# Shaping a small binder to the loops of an SMI1/KNR4 protein

A surface rich in glycine and proline offers few large side chains to grip, so a binder must find shallow places to pack and satisfy polar groups that would otherwise meet water. That is the problem at this site on an SMI1/KNR4 family protein from Pirellulaceae, where loops run between short stretches of helix and strand. All structures and binding changes described here are computational predictions, not experimental observations.

The target sequence is: MNLNAIRNVLDQLDAEYAMGLGDCDPKTAASLSAMGLPSDLNDLFTRHWPQTPGRGHAGPFRLRSTAQLVSPLNTDDLVPRGLFSFAYAGNGDTVALELGISGYPTLIFDHCNWGDELDDLRSIAVGLTLTLPDFFHRAANDPDMPGDYWEIRHALDAHG

The starting design, a 66-residue minibinder, is: MKKKYMIIIEYLATYRGRSKIYEIKIKVKITLKEAEELVKNFDFDKFKEEYGYDELLAVKIIELPQ

In silico complex, binder last:
């Protein structure tokens, strides 16, 4: 996986948003490593990722800081199910990636349904039809990128 | 006794010069006491840290049909 494309987009975004792009503290790095992520993602999140909470942006989405990645959402709910959340919409919709699929395809969950179906999370999700690198490329270059679950679902229905 | 509630958080934020009102709606099944405590003790500092808003407009809770 070529995650350098993501690093390049993040460099551009950090110039605009002052996200605190860089290394996380050692305690956070240890906590993230304990989650067992693929090494390319672990390196991205611990060495070249927003560190300032609330400042991370990729298009219409907010990026979770590295410390925020270490949360029950990921450790308890998503990672055991092969998913990992790195971002969220302004309305709280969760953006995640598939850990076990080449390219780390992205998907979004309707936050209104989160607590109802933990054993069938993918039933309340819609795929963005973007690999992780393509997610960042689109976020940086498409000012009309749909920015929540329903906007994405509507855009997909209109094309499909 | 636990009941269905919706927690509604409204805030104003600006992205690339465009201001927008966002609305977060969270469905929960909790007791009335827990619902009252969530609104009363809303952690404004934690929410600001997570969402980076310009202005927090409302935090409210409504009971949903059972």
């Amino acid at each position: 996986m070529n995650l350098n494309a993501i690093r390049n987009v993040l460099d551009q975004l950090d110039a605009e948003y002052a996200m605190g792009l860089g290394d996380c503290d050692p305690k956070t790095a240890a906590s993230l490593s304990a989650m067992g992520l693929p090494s390319d993602l672990n390196d991205l999140f611990t060495r070249h990722w927003p560190q300032t909470p609330g400042r991370g942006h990729a298009g219409p989405f907010r990026l979770r800081s590295t410390a925020q990645l270490v949360s029950p959402l990921n450790t308890d709910d998503l990672v055991p199910r092969g998913l990992f959340s790195f971002a969220y919409a302004g309305n709280g919709d969760t953006v995640a990636l598939e850990l076990g699929i080449s390219g780390y395809p992205t998907l979004i969950f309707d936050h209104c349904n989160w607590g109802d179906e933990l054993d069938d999370l993918r039933s309340i999700a819609v795929g963005l039809t973007l690999t992780l690198p393509d997610f960042f490329h689109r976020a940086a270059n498409d000012p009309d990128m749909p920015g929540d679950y329903w906007e994405i679902r509507h855009a997909l229905d209109a094309h499909g | 006794m636990k009941k269905k509630y919706m927690i509604i958080i409204e805030y104003l934020a600006t992205y690339r010069g465009r201001s927008k009102i966002y609305e977060i709606k969270i469905k929960v099944k909790i007791t009335l006491k827990e619902a009252e405590e969530l609104v009363k003790n809303f952690d404004f500092d934690k929410f600001k840290e997570e969402y980076g808003y310009d202005e927090l407009l409302a935090v409210k809770i409504i009971e949903l049909p059972q």

Each round mutates the running best and is compared with it. Residues belong to the binder unless identified as the target's.

## Round 1

Tyr51 to Gln is predicted to impair binding. In the second helix, Tyr51 packs against target Tyr88 while its backbone hydrogen-bonds to target Arg62. The variant has no reliable placement on the target. Glutamine keeps the backbone but lacks the ring, suggesting that the aromatic packing matters.

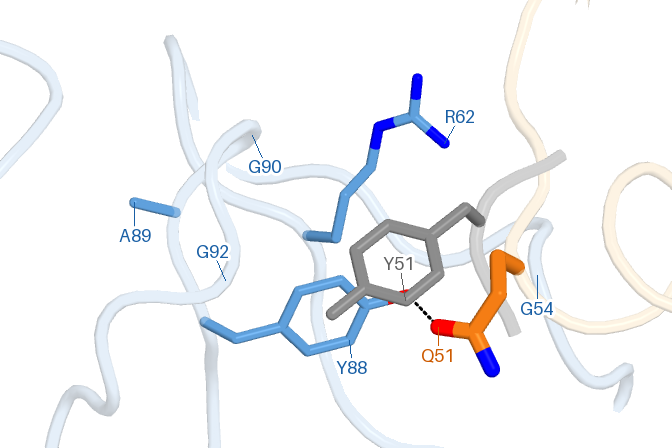
Tyr51 to Gln near target Arg62 and Tyr88, with the old side chain gray, the new one orange and target residues blue. In every panel, a dashed line is a polar contact in that particular model; the description keeps to bonds found in a majority of the models.

## Round 2

Together, Tyr15 to Ser, Lys25 to Met and Glu49 to Arg are predicted to impair binding. Tyr15 lies against target Tyr17, His57 and Gly59, Lys25 bonds through its backbone to target His111, and Glu49 contacts target Pro53 and Gly54. The variant's position is uncertain, and any of these mutations could be responsible.

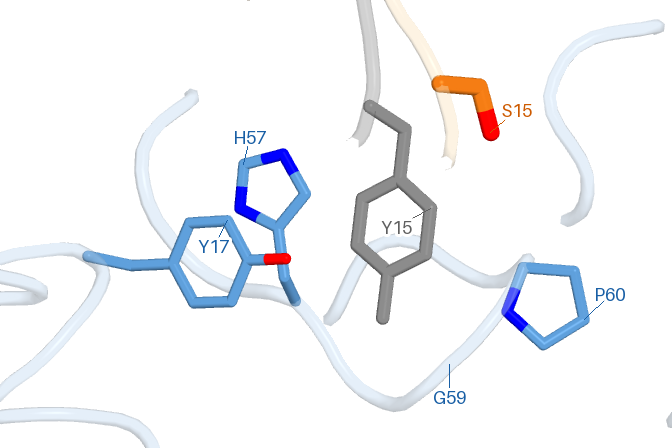
Tyr15 to Ser beside target Tyr17, His57, Gly59 and Pro60.

## Round 3

Thr14 to Gln, Tyr15 to Gln and Ile30 to Val are jointly predicted to improve binding, giving a new running best. On the first strand, Gln15 gives up the tyrosine's contacts to pack on target Pro60 and hydrogen-bond to its backbone. Arg16 loses its salt bridge to target Glu16, and positions 14 and 30 make no stable contact before or after. A flexible amide may suit this loop, but its contribution is not isolated.

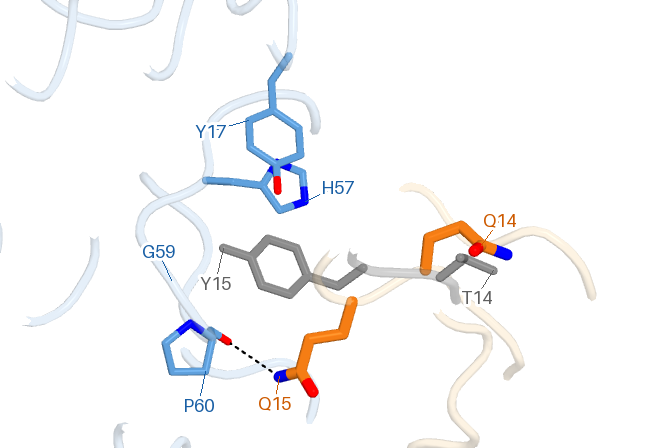
Tyr15 to Gln and Thr14 to Gln, with target Tyr17, His57, Gly59 and Pro60.

## Round 4

Pairing Lys20 to Arg with Tyr51 to His is predicted to impair binding severely. Lys20 only grazes target Glu151 at this stage, whereas Tyr51 rests on target Tyr88, Gly90 and Gly92. No dependable complex emerges. Histidine's smaller, more polar ring may cover that patch poorly, though Arg20 could contribute.

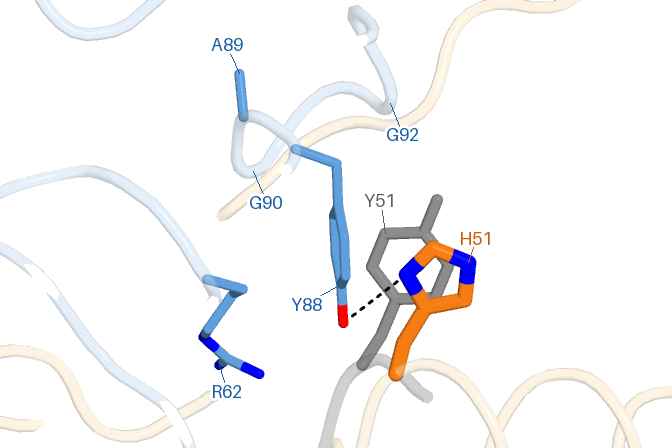
Tyr51 to His near target Tyr88, Gly90 and Gly92.

## Round 5

A large impairment of binding is predicted for Tyr11 to Val, Glu23 to Pro and Asn41 to Ser. Tyr11 hydrogen-bonds to target Arg62 and the backbone of target Gly90, Glu23 brushes target Asn91, and Asn41 has no lasting contact. The variant cannot be placed with confidence. Proline lacks the backbone NH used in strand pairing and may distort the second strand, although the effects cannot be separated.

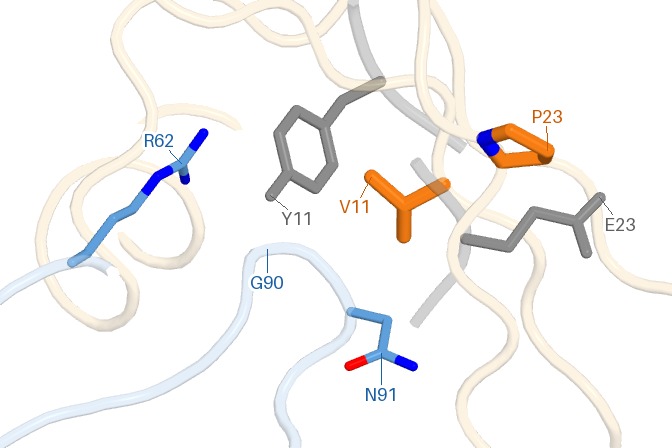
Tyr11 to Val and Glu23 to Pro, overlaid on the earlier design's pose near target Arg62, Gly90 and Asn91.

## Round 6

Ile24 to Ala alone is predicted to impair binding sharply. Ile24 packs from the second strand onto target Asn91, and with alanine the binder finds no clear position. A methyl group probably cannot replace that packing, and may also support the binder's own fold less well.

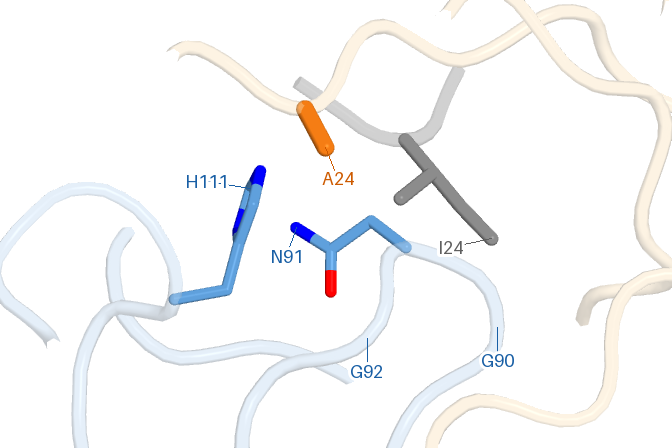
Ile24 to Ala near target Gly90, Asn91 and His111.

## Round 7

Combining Arg16 to Ile and Glu50 to Tyr is predicted to impair binding greatly. From its loop, Arg16 lies along target Gly59 and Pro60 and hydrogen-bonds to the backbone of target Pro143. The Glu50 backbone bonds to target Tyr88. The new arrangement is unresolved. Isoleucine lacks arginine's reach and hydrogen-bond donors, while a ring at 50 might crowd the interface.

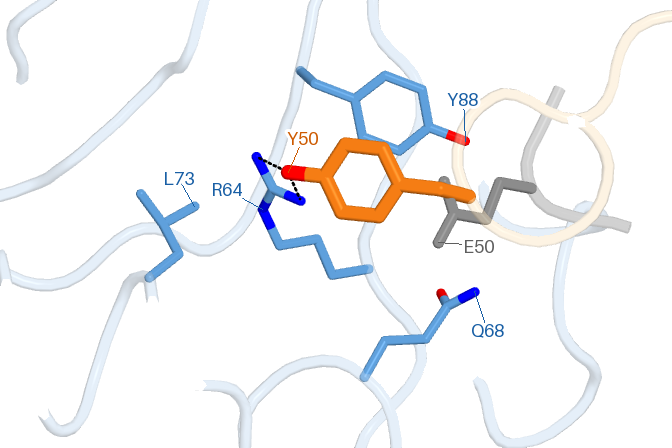
Glu50 to Tyr among target Arg64, Gln68, Leu73 and Tyr88.

## Round 8

With Arg16 to Tyr, Glu23 to Leu and Glu49 to Leu, the prediction is strongly impaired binding. Arg16's loop contacts are again at stake, along with Glu23's light touch on target Asn91 and Glu49's contacts with target Pro53 and Gly54. No trustworthy placement results. Losing arginine is a plausible cause shared with the previous round, but neither tests it alone.

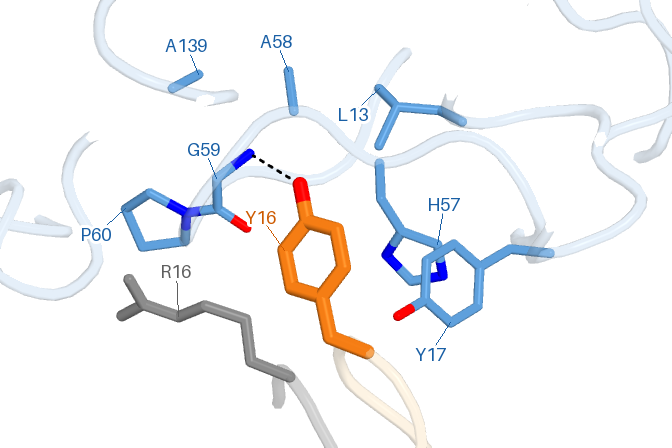
Arg16 to Tyr near target Tyr17, His57, Gly59 and Pro60.

## Round 9

Glu49 to Ser with Tyr51 to Trp is predicted to impair binding. Glu49 packs on target Pro53, and Tyr51 covers the patch around target Tyr88; the variant's contacts are uncertain. With the glutamine and histidine results, this hints that position 51 needs tyrosine's particular shape, though serine may share the blame.

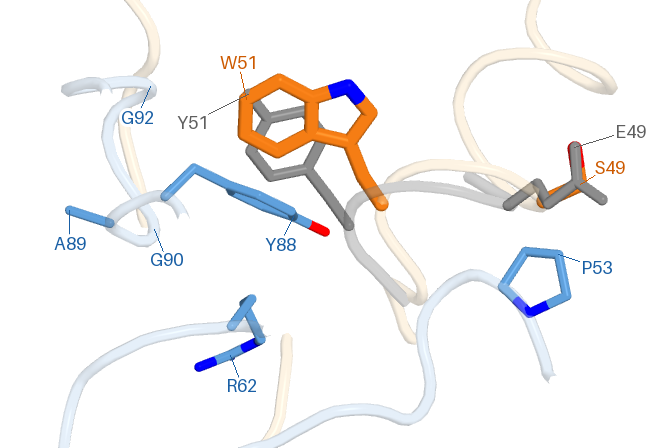
Tyr51 to Trp and Glu49 to Ser, with target Pro53, Arg62 and Tyr88.

## Round 10

Tyr11 to Leu is predicted to improve binding greatly and is carried forward. The tyrosine's hydrogen bonds to target Arg62 and Gly90 disappear, and leucine makes no persistent target contact. Elsewhere, the Gln14 backbone gains a bond to target Arg62, Arg16 bonds to the backbone of target Met145, and Tyr22 packs on target Asn91. Glu49's packing on target Pro53 and Glu50's bond to target Tyr88 are lost.

Removing the ring may let the binder settle more favorably. Valine also removed it in round 5, but has a different shape and came with other mutations.

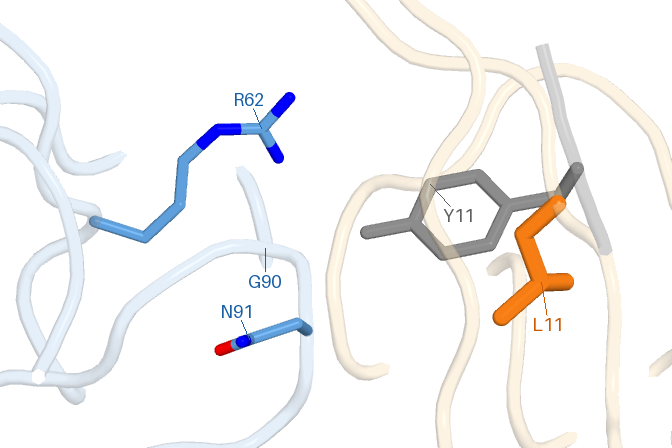
Tyr11 to Leu near target Arg62, Gly90 and Asn91.

## Round 11

Ala13 to Trp plus Lys25 to Leu is predicted to impair binding markedly. Alanine just reaches target Arg62, while tryptophan packs on target Arg62, Tyr88, Ala89 and Gly90. Leu25 keeps the lysine's contacts with target His111 and Cys112. Gln15 gains hydrogen bonds to target Gly59 and Arg62, but the Tyr51 and Gly52 backbones lose theirs to that arginine. The bulky ring may displace interactions worth more than it adds.

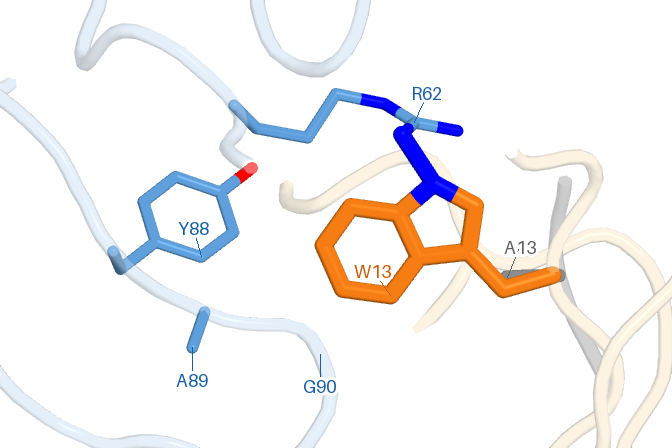
Ala13 to Trp against target Arg62, Tyr88, Ala89 and Gly90.

## Round 12

For Gly52 to Tyr, the predicted impairment of binding is large. This loop glycine hydrogen-bonds through its backbone to target Arg62, and the variant has no convincing docked position. Glycine permits tight approaches and unusual backbone angles, either of which this bond may require.

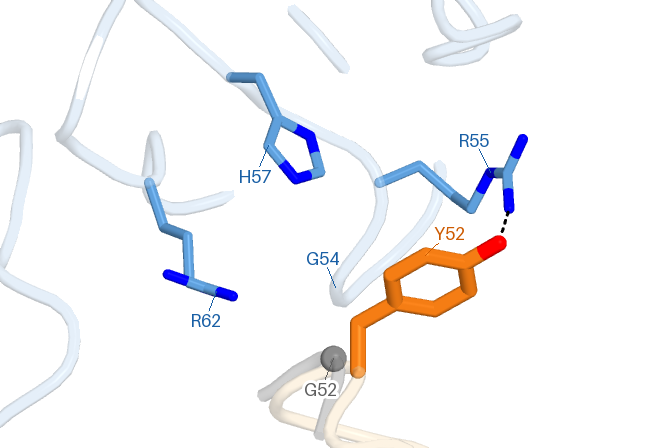
Gly52 to Tyr near target Gly54, Arg55, His57 and Arg62.

## Round 13

Ala13 to Leu is predicted to impair binding severely. Leucine packs on target Arg62 more fully than alanine, but Gln14 loses its backbone bond to that arginine, and Gln15 and Arg16 stop packing on target Pro60. As with tryptophan, added bulk appears to disturb neighboring contacts, and here the mutation acts alone.

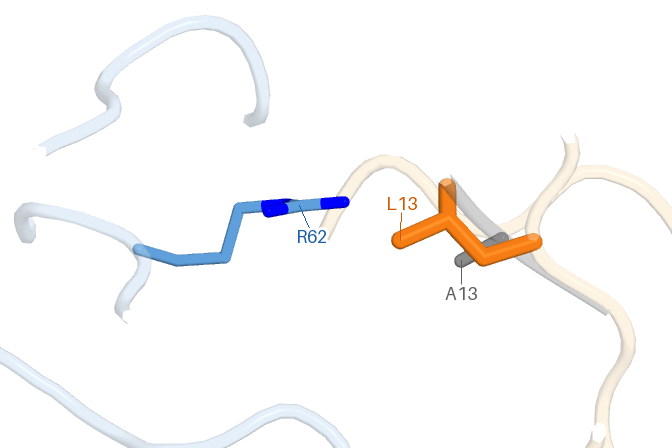
Ala13 to Leu beside target Arg62.

## Round 14

Lys48 to Met and Glu50 to Asp together are predicted to improve binding, and both join the running best. Position 48, in the second helix, has no consistent target contact with either side chain. Asp50 keeps the glutamate's backbone hydrogen bonds to target Gly54 and Gln68. These unchanged contacts do not explain the gain.

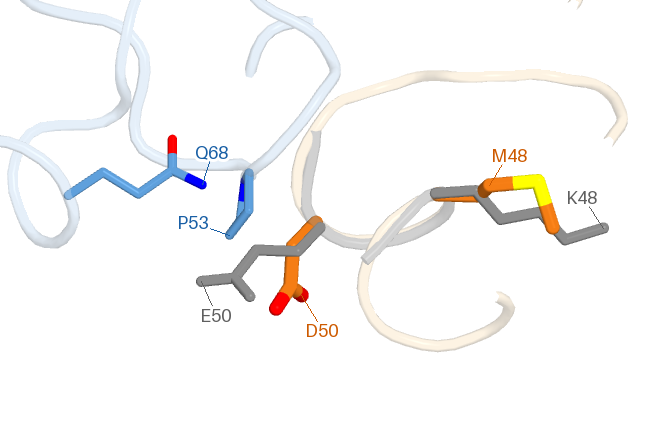
Glu50 to Asp and Lys48 to Met, with target Pro53 and Gln68.

## Round 15

Binding is predicted to be impaired by Gln15 to Tyr with Lys46 to Glu. Tyrosine packs on target Pro60 as glutamine does, and position 46 makes no steady contact either way. Arg16 even gains a bond to the backbone of target Asp142 and packing on target Pro143. The contacts leave the decline unexplained.

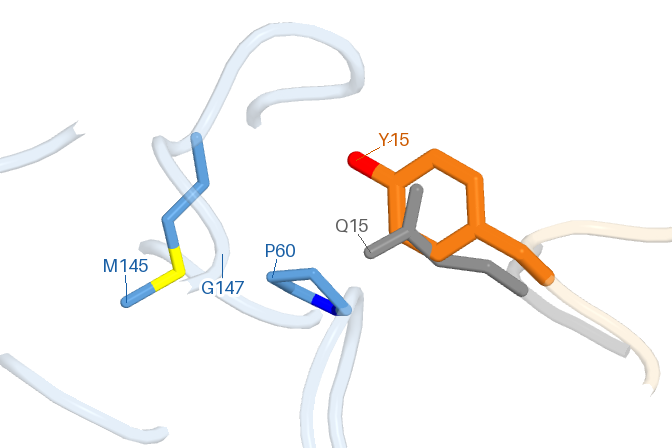
Gln15 to Tyr near target Pro60, Met145 and Gly147.

## Round 16

Glu23 to Asp, Glu49 to Asn and Tyr53 to Phe are predicted to impair binding heavily. Both glutamates only skim the target, but the loop residue Tyr53 packs on target Gly90 and hydrogen-bonds to its backbone. The variant's placement is unreliable. Phenylalanine lacks the hydroxyl for that bond, making it a likely but unproven cause.

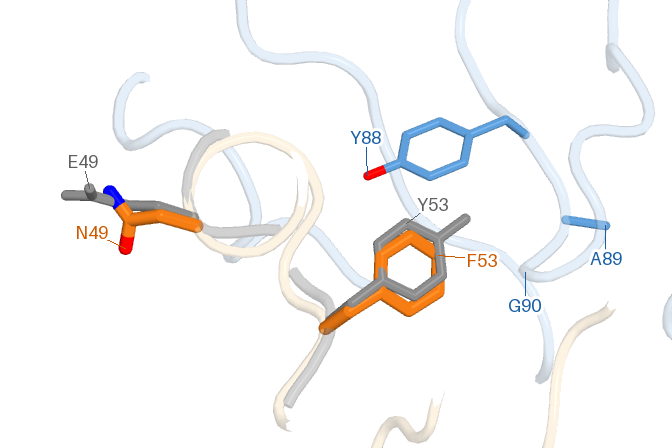
Tyr53 to Phe and Glu49 to Asn, superimposed on the earlier design's pose near target Tyr88, Ala89 and Gly90.

## Round 17

The combination of Lys4 to Arg, Glu23 to Tyr and Ile26 to Gln is predicted to impair binding. Tyr23, like glutamate, merely brushes target Asn91 and His111, and positions 4 and 26 remain without stable contacts. The interface offers no explanation; polar Gln26 might weaken packing within the binder.

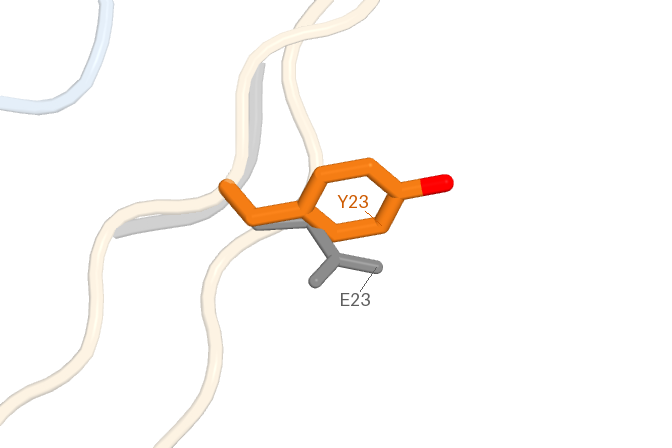
Glu23 to Tyr, with no target residue near enough to be drawn.

## Round 18

Gln14 to Asn alongside Gln15 to Leu is predicted to impair binding. Position 14 retains its backbone bond to target Arg62, and position 15 still packs on target Pro60. However, Arg16 loses its bond to target Met145, and Lys20 loses a salt bridge to target Glu151. A small shift of the intervening loop could account for both.

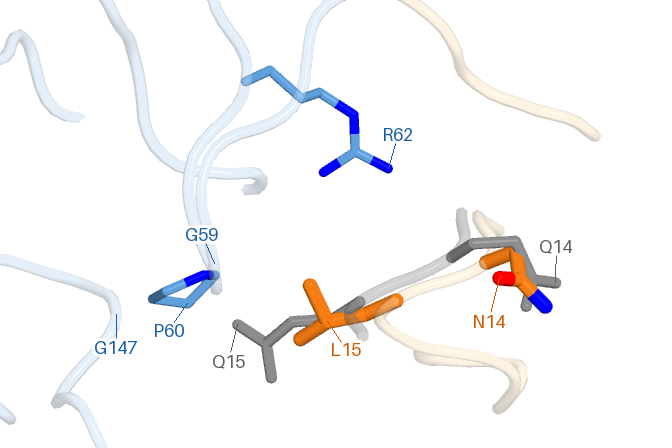
Gln15 to Leu and Gln14 to Asn, with target Gly59, Pro60 and Arg62.

## Round 19

Gln15 to Glu with Tyr22 to Leu is predicted to impair binding greatly. Glu15 still packs on target Pro60 but introduces a negative charge. On the second strand, Tyr22 spans target Gly90 and Asn91, whereas leucine reaches only the glycine. Either the charge or the reduced coverage could be costly.

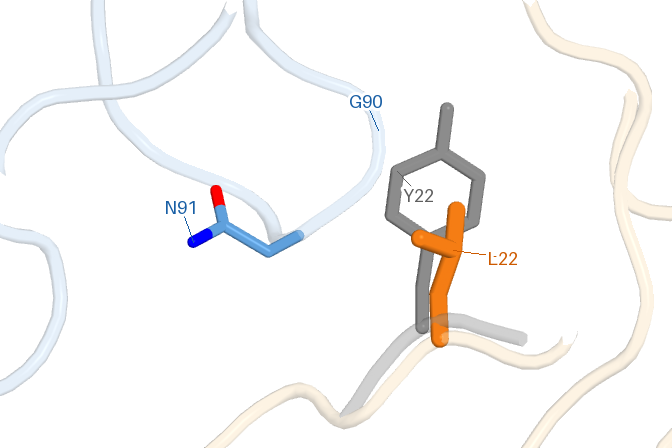
Tyr22 to Leu beside target Gly90 and Asn91.

## What this target wants from a binder

The best design overall comes from round 14. It carries Tyr11 to Leu, Thr14 to Gln, Tyr15 to Gln, Ile30 to Val, Lys48 to Met and Glu50 to Asp. Its interface is modelled with confidence, and it is predicted to bind far better than the starting design.

Its sequence is: MKKKYMIIIELLAQQRGRSKIYEIKIKVKVTLKEAEELVKNFDFDKFMEDYGYDELLAVKIIELPQ

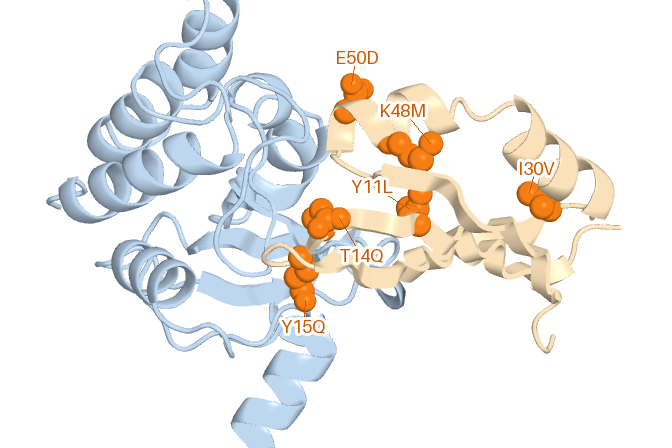
The final complex, with the target pale blue, the binder pale orange and side chains that differ from the start as orange spheres.

The predictions favor a close backbone fit around target Arg62, which hydrogen-bonds to the main chain of Gln14, Tyr51 and Gly52. That fit appears to need alanine's small size at 13 and glycine at 52, and to benefit from leucine in place of tyrosine at 11. The backbones of Lys25 and Asp50 add bonds to target His111, Gly54 and Gln68.

Around target Tyr88, Gly90 and Asn91, the predictions favor broad packing from Tyr51, Tyr53, Tyr22 and Ile24, with Tyr53 also supplying a hydroxyl. Near target Pro60 they favor Gln15 and the long hydrogen-bond donor Arg16, while positively charged Lys20 meets target Glu151. The preferences at 15, 16, 20, 22 and 53 are less certain because these positions only changed alongside others.

The clearest predicted liabilities are bulk at 13 or 52, a shortened side chain at 24 and loss of the ring at 51. Extra packing at one position is a poor bargain in these models when it disrupts the surrounding backbone hydrogen bonds.